User: The target is an RNA methyltransferase from Actinomycetota, possibly just one domain: MGAGCSAVLITSLDNEKLKLVRKLQDRSWRDKLGLFVAEGEDLVQAALDAGVEPVELLVAGENVEPALLAEVSTLGHPPRVIGVFRRSDLPRPPVLPEVGLALWHVGDPGNIGTLVRAADAFGPAFIATSAGSADPTGPKALRASMGAIFRVPLVGFDEAPGRKVALVAHGGRHLEKSALSGPTTFVLGAEREGLPEDVLSSCDERVTISLAAEADSLNVGVAGAIALYELARQRTTTTS

The starting design is a 66-residue minibinder: MSDDDERLAKMQLFLLRLLQDDFRELRRRRRDDDDDDDDDDDDMEKLKKLIEEFKEMLRAHGYDVQ

Predicted structure:
């Protein structure tokens, strides 16, 4: 309040920046504008640490009333900061890492975020997604990635390079016993339906995770993380 | 412990956390759905076994896991 306070510039939900934040909760608007929203100090700091600058930065009590951030937030507790970022500012190295995961219609944003975290943790690795997959820059996937989205290259499914190795629940070669050399992309399918035959037939080989006891209910995020782990294990053993 | 061994152990810790989260989620669904699906019991047992395998690997590398 106060006569000397000129700091609060946004006092209405009708403000263009707040309208933008609300629009970007919908994937269609994120796709149309090439923008996404990160809520909370940790995610915004992860972007800044990665050299990704926001196009809008809303800070409670500095340039926006705190109650208005609560109104547009997807979080249970209102954030102190909301940043709007360009998808085009996310990592786009001229040469993708040799290892990656290509996700065919993986629809759960939590699984997408987990796989991005795994690619970061077991990296360097990339994530490729089909149009039918959940948006890695959507609010749930972004939170589940815990900021890894700002470090892991994201590309389209058809842009994934290297040898395509389909992860299948049954009938594949034993992943743990398969010698995988050179650039490798593991291909993962929808949580319940798996990979359709046309995608499977385009892959160079099929592998099955026997270490996970070949359970049909194995979470796709866990399956992808195990595949990345096994490849890293093989390459460490080969270099010795 | 070599740098490669330490890196692999960190990956195993990451996987252990994911497996434990998956186990808790499966257990939660079983309580909430009131559905007596025997396949869920089998999947939970397999997941418990995998969790124990990863714990054993971590203990062999000197990590203190429960």
């Amino acid at each position: 309040m106060g006569a000397g306070c000129s700091a609060v510039l946004i006092t209405s939900l009708d403000n263009e920046k707040l309208k933008l934040v609300r629009k970007l909760q919908d994937r269609s608007w994120r796709d149309k504008l090439g923008l996404f929203v990160a809520e909370g100090e940790d995610l915004v700091q992860a972007a800044l640490d990665a050299g990704v600058e926001p196009v809008e930065l809303l800070v409670a009590g500095e340039n926006v009333e705190p109650a208005l951030l609560a109104e547009v937030s997807t979080l249970g507790h209102p954030p102190r900061v909301i940043g709007v970022f360009r998808r085009s500012d996310l990592p786009r190295p001229p040469v993708l890492p040799e290892v990656g995961l290509a996700l065919w219609h993986v629809g759960d944003p939590g699984n997408i975020g987990t796989l991005v975290r795994a690619a970061d943790a077991f990296g360097p690795a990339f994530i490729a997604t089909s149009a039918g997959s959940a948006d890695p820059t959507g609010p749930k996937a972004l939170r589940a990635s815990m900021g890894a989205i700002f470090r892991v290259p994201l590309v389209g499914f058809d842009e994934a390079p290297g040898r395509k190795v389909a992860l299948v629940a049954h009938g594949g070669r034993h992943l743990e016993k398969s010698a995988l050399s050179g650039p490798t992309t593991f291909v993962l399918g929808a949580e319940r339906e798996g990979l359709p035959e046309d995608v499977l037939s385009s892959c160079d080989e099929r592998v099955t995770i026997s270490l996970a006891a070949e359970a049909d209910s194995l979470n796709v995020g866990v399956a992808g993380a195990i595949a990345l782990y096994e490849l890293a294990r093989q390459r460490t053993t080969t270099t010795s | 412990m070599s740098d490669d061994d330490e890196r692999l152990a960190k990956m195993q810790l990451f996987l252990l956390r994911l497996l434990q989260d998956d186990f808790r989620e499966l257990r939660r669904r079983r309580r909430d759905d009131d559905d007596d699906d025997d396949d869920d019991d089998d999947d939970m047992e397999k997941l418990k076994k995998l969790i124990e395998e990863f714990k054993e690997m971590l203990r062999a590398h000197g990590y203190d896991v429960q």

Where does it sit?

Advisor: Its first helix lies against target helices bearing Phe122, Val222, Ala225, Ile226 and Tyr229. Its second meets target Leu211 and the nearby loop around Ser217. Every structure and outcome here is computed, with no binder made or measured.

User: Binder Leu19 rests against target Val222. Would you keep p.Leu19Gln or drop it?

Advisor: Drop it; predicted binding suffers badly. The variant has no reliable placement, probably because a polar amide is a poor partner for valine.

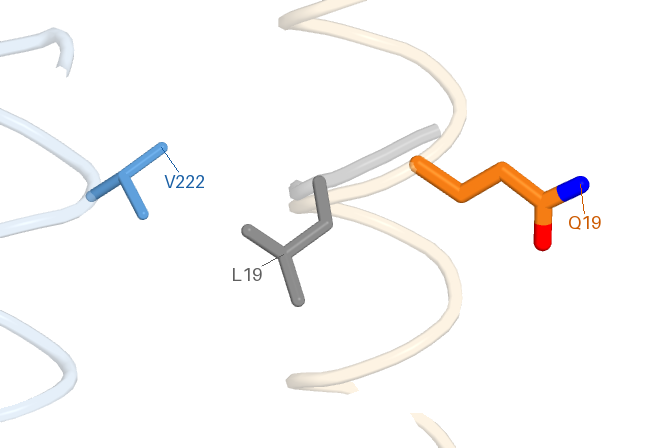
Mutation p.Leu19Gln overlaid on the earlier pose beside target Val222, with the old side chain gray, the new orange and the target blue. Here and below, any dashes link polar atoms that lie close in one sampled model; the text goes by what most predictions agree on, which may be fewer bonds.

User: Binder Leu8 touches target Arg233 and Thr236. After p.Leu8His, does the binder attach better?

Advisor: No, it is predicted to attach less well, and its position is uncertain. Leucine may cover the nonpolar parts of those side chains better than a polar ring does.

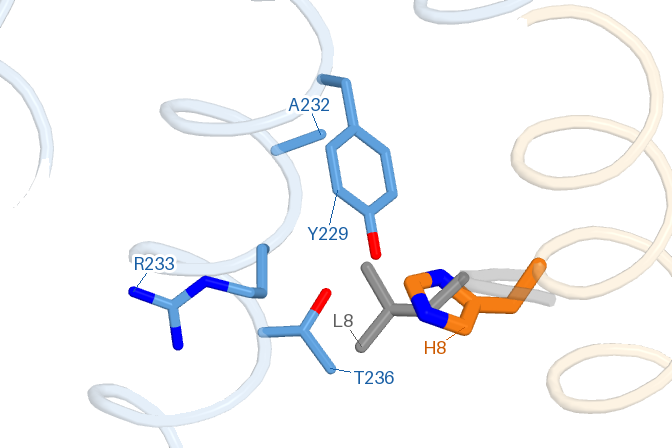
Mutation p.Leu8His near target Arg233 and Thr236.

User: Binder Leu19 meets target Val222, while Leu50 meets target Leu211 and Ala212. Judge p.Leu19Ile with p.Leu50Ala: does binding drop?

Advisor: Yes, predicted binding drops, with no dependable pose. Isoleucine branches differently and alanine is much smaller, so either could loosen the packing.

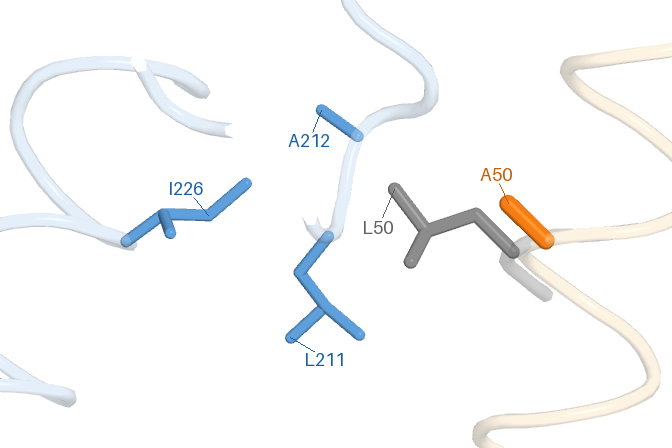
Mutation p.Leu50Ala overlaid on the earlier pose near target Leu211, Ala212 and Ile226.

User: Binder Gln12 lies against target Tyr229 and hydrogen-bonds to it. Is p.Gln12His better, worse or the same as the working design?

Advisor: Worse, by prediction. Its contacts are unresolved, but a rigid ring may miss the hydrogen bond that flexible glutamine reaches.

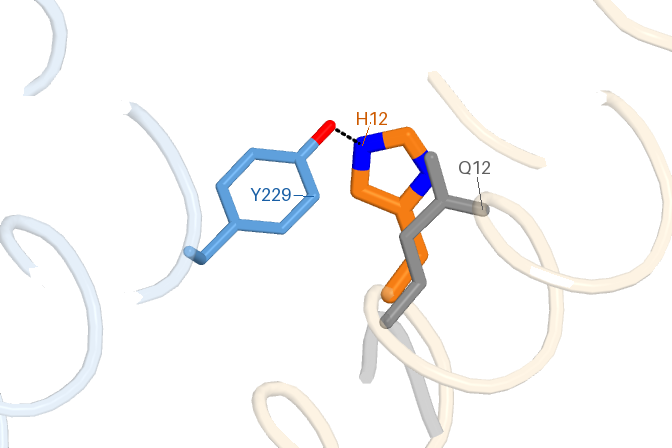
Mutation p.Gln12His beside target Tyr229.

User: Binder Leu8 contacts target Arg233 and Thr236, and Met57 grazes target Tyr229. After p.Leu8Thr with p.Met57Phe, how well does it bind?

Advisor: Probably far less well, and the prediction settles on no clear arrangement. Threonine may be too short and polar, or phenylalanine too bulky; this round cannot separate them.

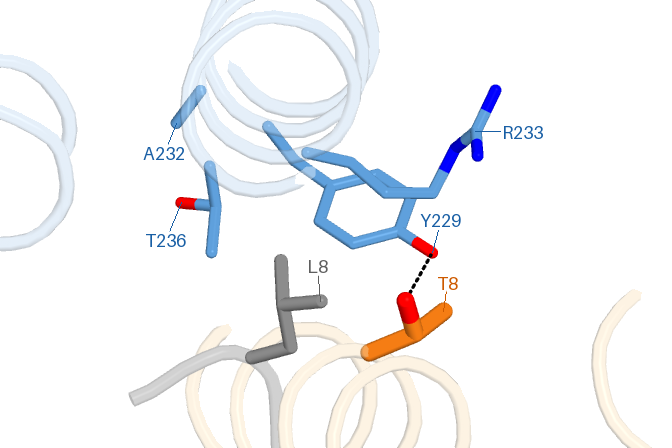
Mutation p.Leu8Thr near target Arg233 and Thr236.

User: Would you keep p.Leu8Gln, replacing that same leucine against target Arg233 and Thr236?

Advisor: Drop it; modelled binding suffers, and the placement is unreliable. As with histidine, polarity seems unwelcome here. The starting sequence remains the working design.

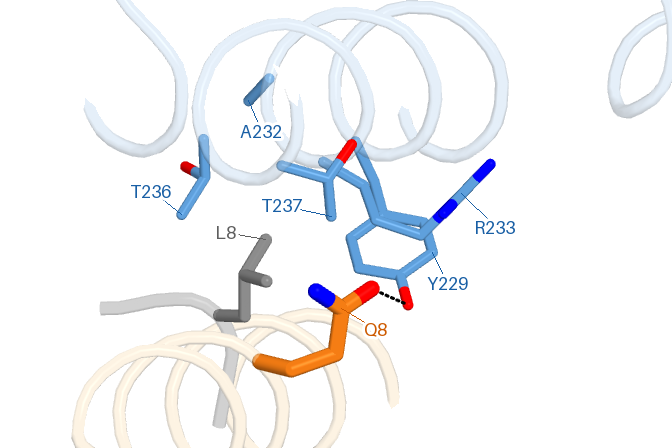
Mutation p.Leu8Gln near target Arg233, Thr236 and Thr237.

User: Binder Phe54, in the second helix, leans on target Leu211. Does p.Phe54Tyr make it attach better?

Advisor: Yes, it is predicted to attach far better, and this becomes the working design. Tyr54 lies against target Tyr229 instead. The added hydroxyl may favor a ring position that pairs the two aromatics, though no hydrogen bond appears to explain the gain.

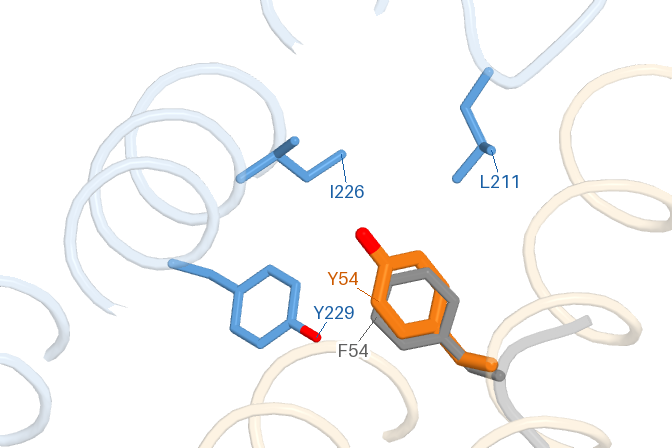
Mutation p.Phe54Tyr among target Leu211, Ile226 and Tyr229.

User: Binder Asp43 now just brushes target Asp216. Judge p.Asp43Glu: does binding drop?

Advisor: No, computed binding holds steady. Glu43 reaches target Ser217, but a longer side chain with the same charge apparently adds little at this loop. Asp43 stays.

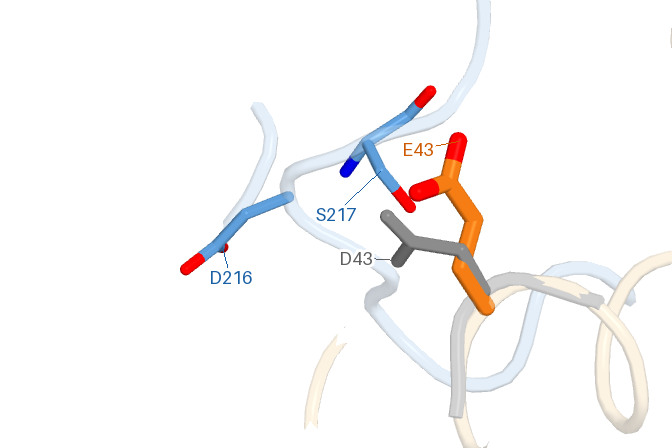
Mutation p.Asp43Glu beside target Asp216 and Ser217.

User: Binder Met11 nestles among target Phe122, Tyr229 and Ala232. Is p.Met11Tyr better, worse or the same?

Advisor: Worse, in the prediction. Tyr11 keeps those neighbors, while binder Arg7 loses its hydrogen bonds to the backbone of target Phe122 and Gly123. Flexible methionine probably fits this space better than a broad ring.

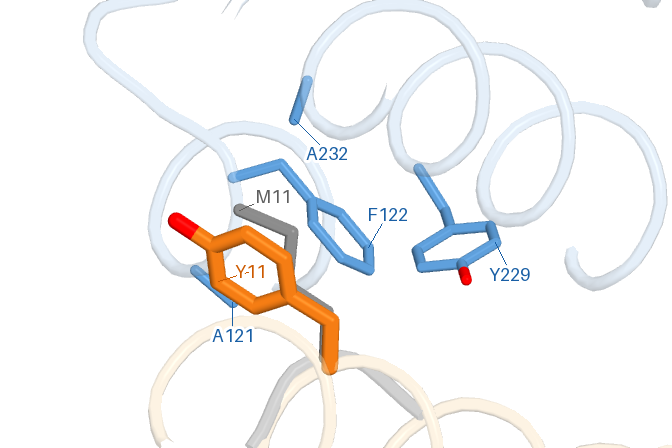
Mutation p.Met11Tyr among target Phe122, Tyr229 and Ala232.

User: With Met11 back in that space, binder Asp22 skims target Asn219 and Val222. After p.Met11Tyr plus p.Asp22Tyr, how well does it bind?

Advisor: It is expected to bind far less well, with no trustworthy pose. Since p.Met11Tyr alone costs less, the second tyrosine probably adds harm, perhaps through crowding.

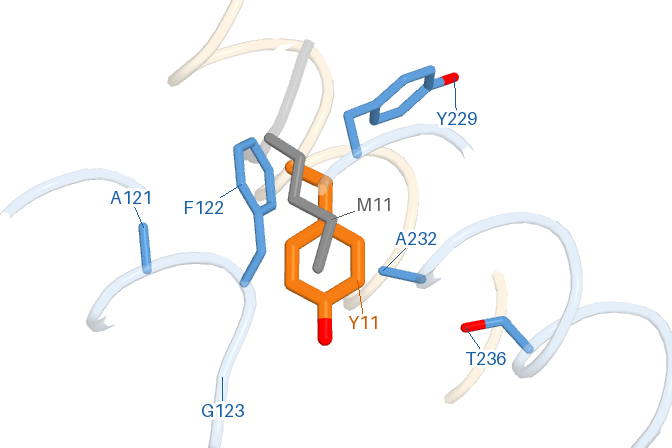
Mutation p.Met11Tyr near target Phe122, Gly123, Tyr229 and Ala232.

User: Binder Leu50 sits against target Leu211 and Ala212. Keep p.Leu50Tyr or drop it?

Advisor: Drop it; predicted binding suffers greatly. Tyr50 trades those partners for target Leu218, suggesting that the larger ring cannot fit where leucine does.

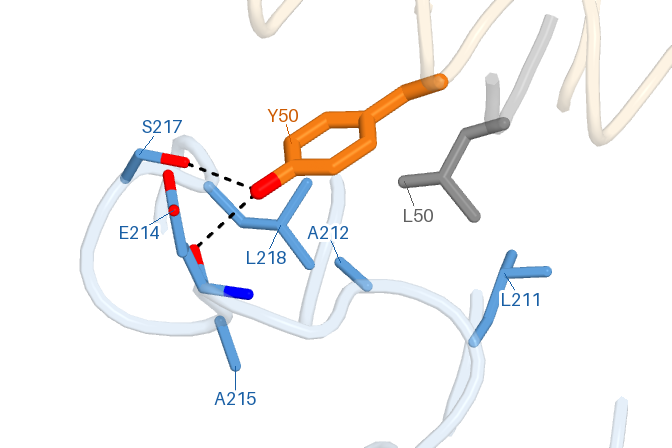
Mutation p.Leu50Tyr near target Leu211, Ala212 and Leu218.

User: Binder Leu8 touches target Arg233 and Thr236, and Glu53 touches target Leu211. Does p.Leu8Lys with p.Glu53Asn attach better?

Advisor: No, it is modelled to attach far less well and cannot be placed with confidence. Target Arg233 might repel the lysine, although the shorter Asn53 could also contribute.

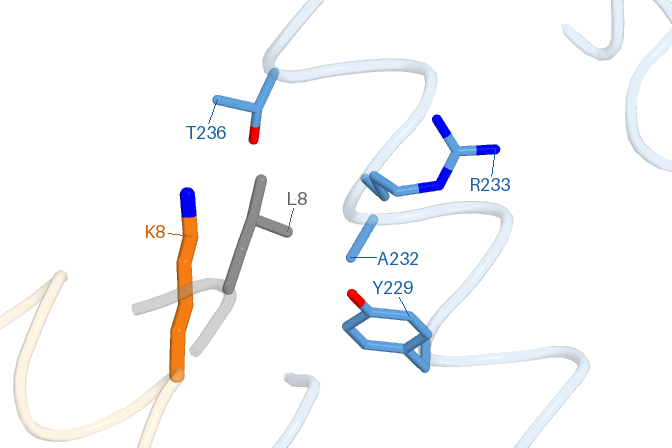
Mutation p.Leu8Lys near target Arg233 and Thr236.

User: Binder Phe14 covers target Arg117, Ala118, Ala121 and Phe122, while Glu53 meets target Leu211. Judge p.Phe14Ile with p.Glu53Phe: does binding drop?

Advisor: Yes, predicted binding drops sharply. Ile14 retains only target Phe122, Phe53 still meets Leu211, and the binder shifts. Binder Leu18 gains target Arg117 and Ala118, and binder Asp21 forms a salt bridge with that arginine. However, binder Arg7 loses its bonds to the target backbone, and Leu8 leaves target Thr236. Losing the broad ring at position 14 is a plausible cause, but neither mutation is tested alone.

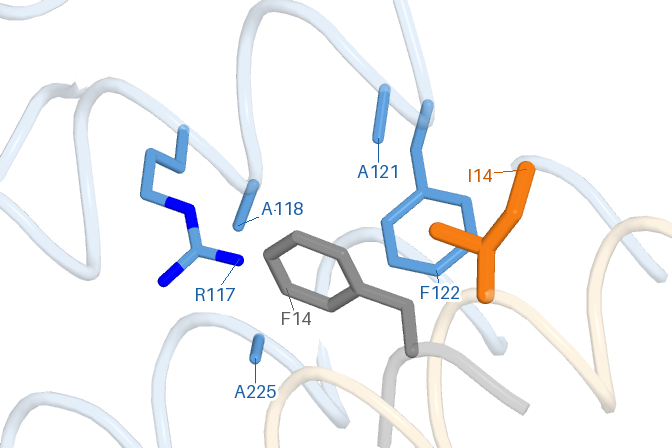
Mutation p.Phe14Ile facing target Arg117, Ala118, Ala121 and Phe122.

User: Binder Gln12 holds its hydrogen bond to target Tyr229. Is p.Gln12Tyr better, worse or the same?

Advisor: Far worse, by prediction, with no settled pose. Both rings tried here fare poorly, which suggests a need for glutamine's slim shape and amide geometry.

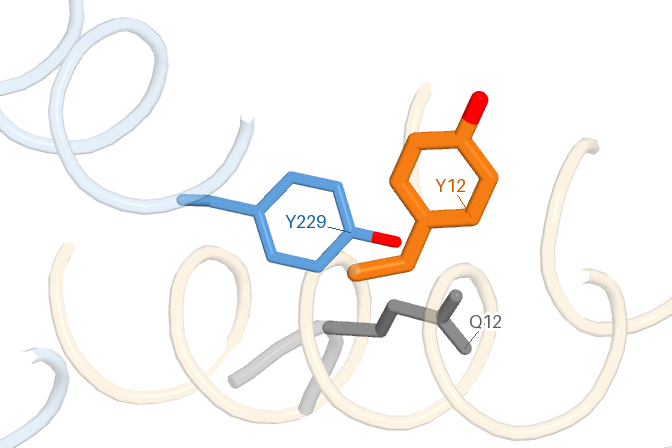
Mutation p.Gln12Tyr beside target Tyr229.

User: Binder Phe14 still covers the target patch from Arg117 to Phe122, and Glu53 meets target Leu211. After p.Phe14Trp with p.Glu53Gln, how well does it bind?

Advisor: Predicted binding is about as before, so neither is carried forward. Both residues keep their partners, consistent with the patch accepting another aromatic. Binder Leu18 gains target Val222, while binder Arg7 again loses its bonds to the target backbone, so those may be dispensable.

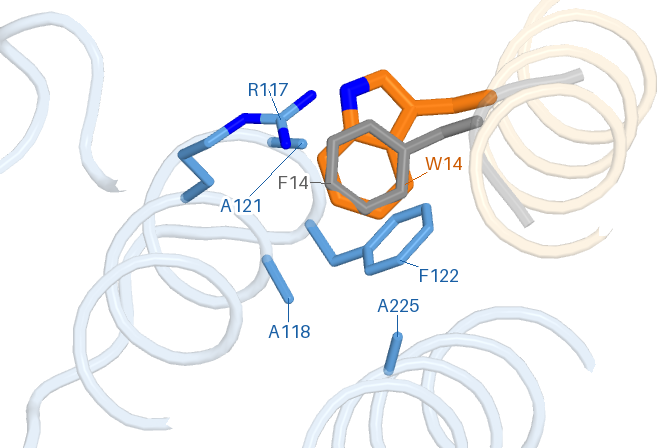
Mutation p.Phe14Trp facing target Arg117, Ala118, Ala121 and Phe122.

User: Binder Leu15 contacts target Phe122, Ala225, Ile226 and Tyr229. Would you keep p.Leu15Val or drop it?

Advisor: Keep it; modelled binding improves, and it joins the working design. Val15 touches only target Ala225 and Ile226, but binder Leu8, Phe14 and Leu18 gain target Ala232, Ala225 and Val222, respectively. A smaller hydrophobic side chain may let the whole helix settle closer.

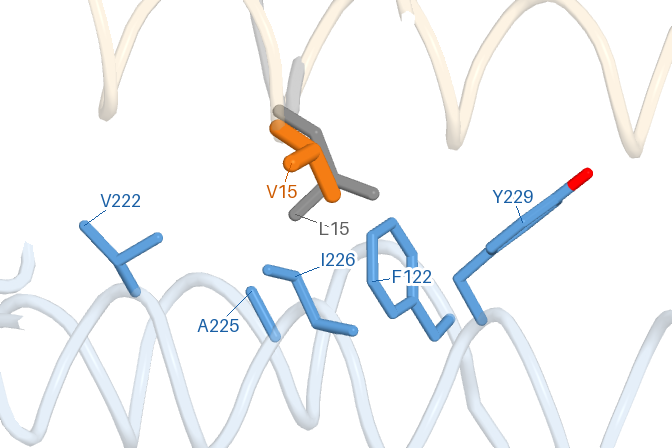
Mutation p.Leu15Val among target Phe122, Ala225, Ile226 and Tyr229.

User: Binder Asp22 now rests on target Asn219. Does p.Asp22Glu attach better?

Advisor: No, it is expected to attach about as before. Glu22 meets the same loop residue, which seemingly accepts either acid. Asp22 stays.

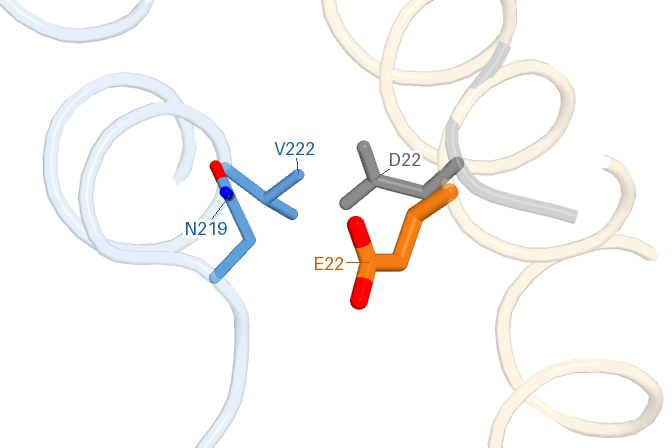
Mutation p.Asp22Glu near target Asn219 and Val222.

User: Binder Asp39 has no lasting target contact. Binder Lys46 touches target Glu214 and Ala215, hydrogen-bonding to the Glu214 backbone. Judge p.Asp39Ala with p.Lys46Ala: does binding drop?

Advisor: No, predicted binding climbs, and both are kept. Ala39 meets target Asp216, while Ala46 only grazes target Leu211, Ala212 and Ala215. Binder Asp43 gains hydrogen bonds to the backbone of target Asp216 and Ser217, and Val15 gains target Phe122. Removing a negative charge near Asp216 or trimming the long lysine may ease the approach to the loop, but neither can take sole credit.

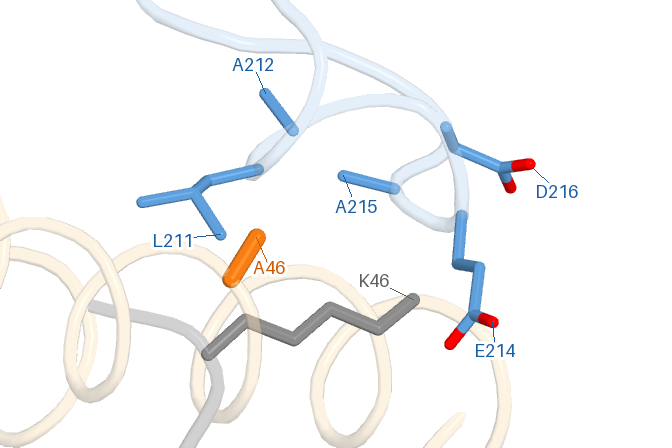
Mutation p.Lys46Ala near target Leu211, Ala212, Glu214 and Ala215.

User: Which design comes out best overall?

Advisor: The one carrying p.Leu15Val, p.Asp39Ala, p.Lys46Ala and p.Phe54Tyr. It has a confidently modelled interface and is predicted to bind far better than the start.

Its sequence is: MSDDDERLAKMQLFVLRLLQDDFRELRRRRRDDDDDDDADDDDMEALKKLIEEYKEMLRAHGYDVQ

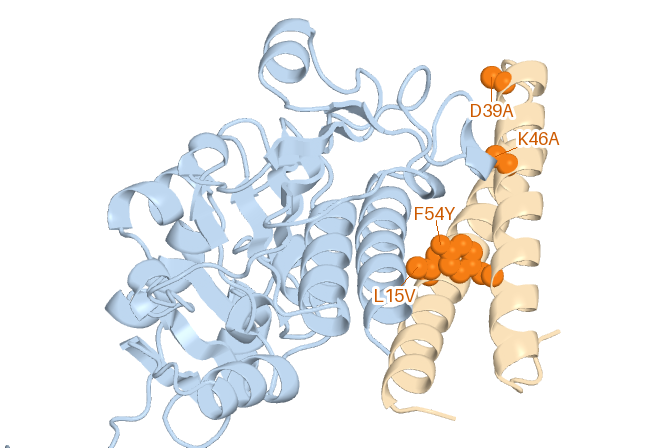
The final complex, with the target pale blue, the binder pale orange and side chains that differ from the start as orange spheres.

User: What does this target want from a binder?

Advisor: The predictions favor a closely fitted hydrophobic face on the binder's first helix: leucine at 8 and 19, flexible methionine at 11, an aromatic at 14 and compact valine at 15, with Leu18 alongside. Target Tyr229 is a hub, taking a hydrogen bond from binder Gln12 and packing against binder Leu8, Met11, Tyr54 and Met57.

On the second helix, they favor tyrosine at 54, leucine at 50 against target Leu211, and alanines together at 39 and 46, with Asp43 hydrogen-bonding to the target loop. Glutamate at 22 or 43 brings no predicted gain.

They argue against polar replacements at binder positions 8 and 19, histidine or tyrosine at 12, and tyrosine at 11 or 50. Fit appears to matter more than bulk, since a smaller side chain can improve predicted binding when its neighbors gain contact.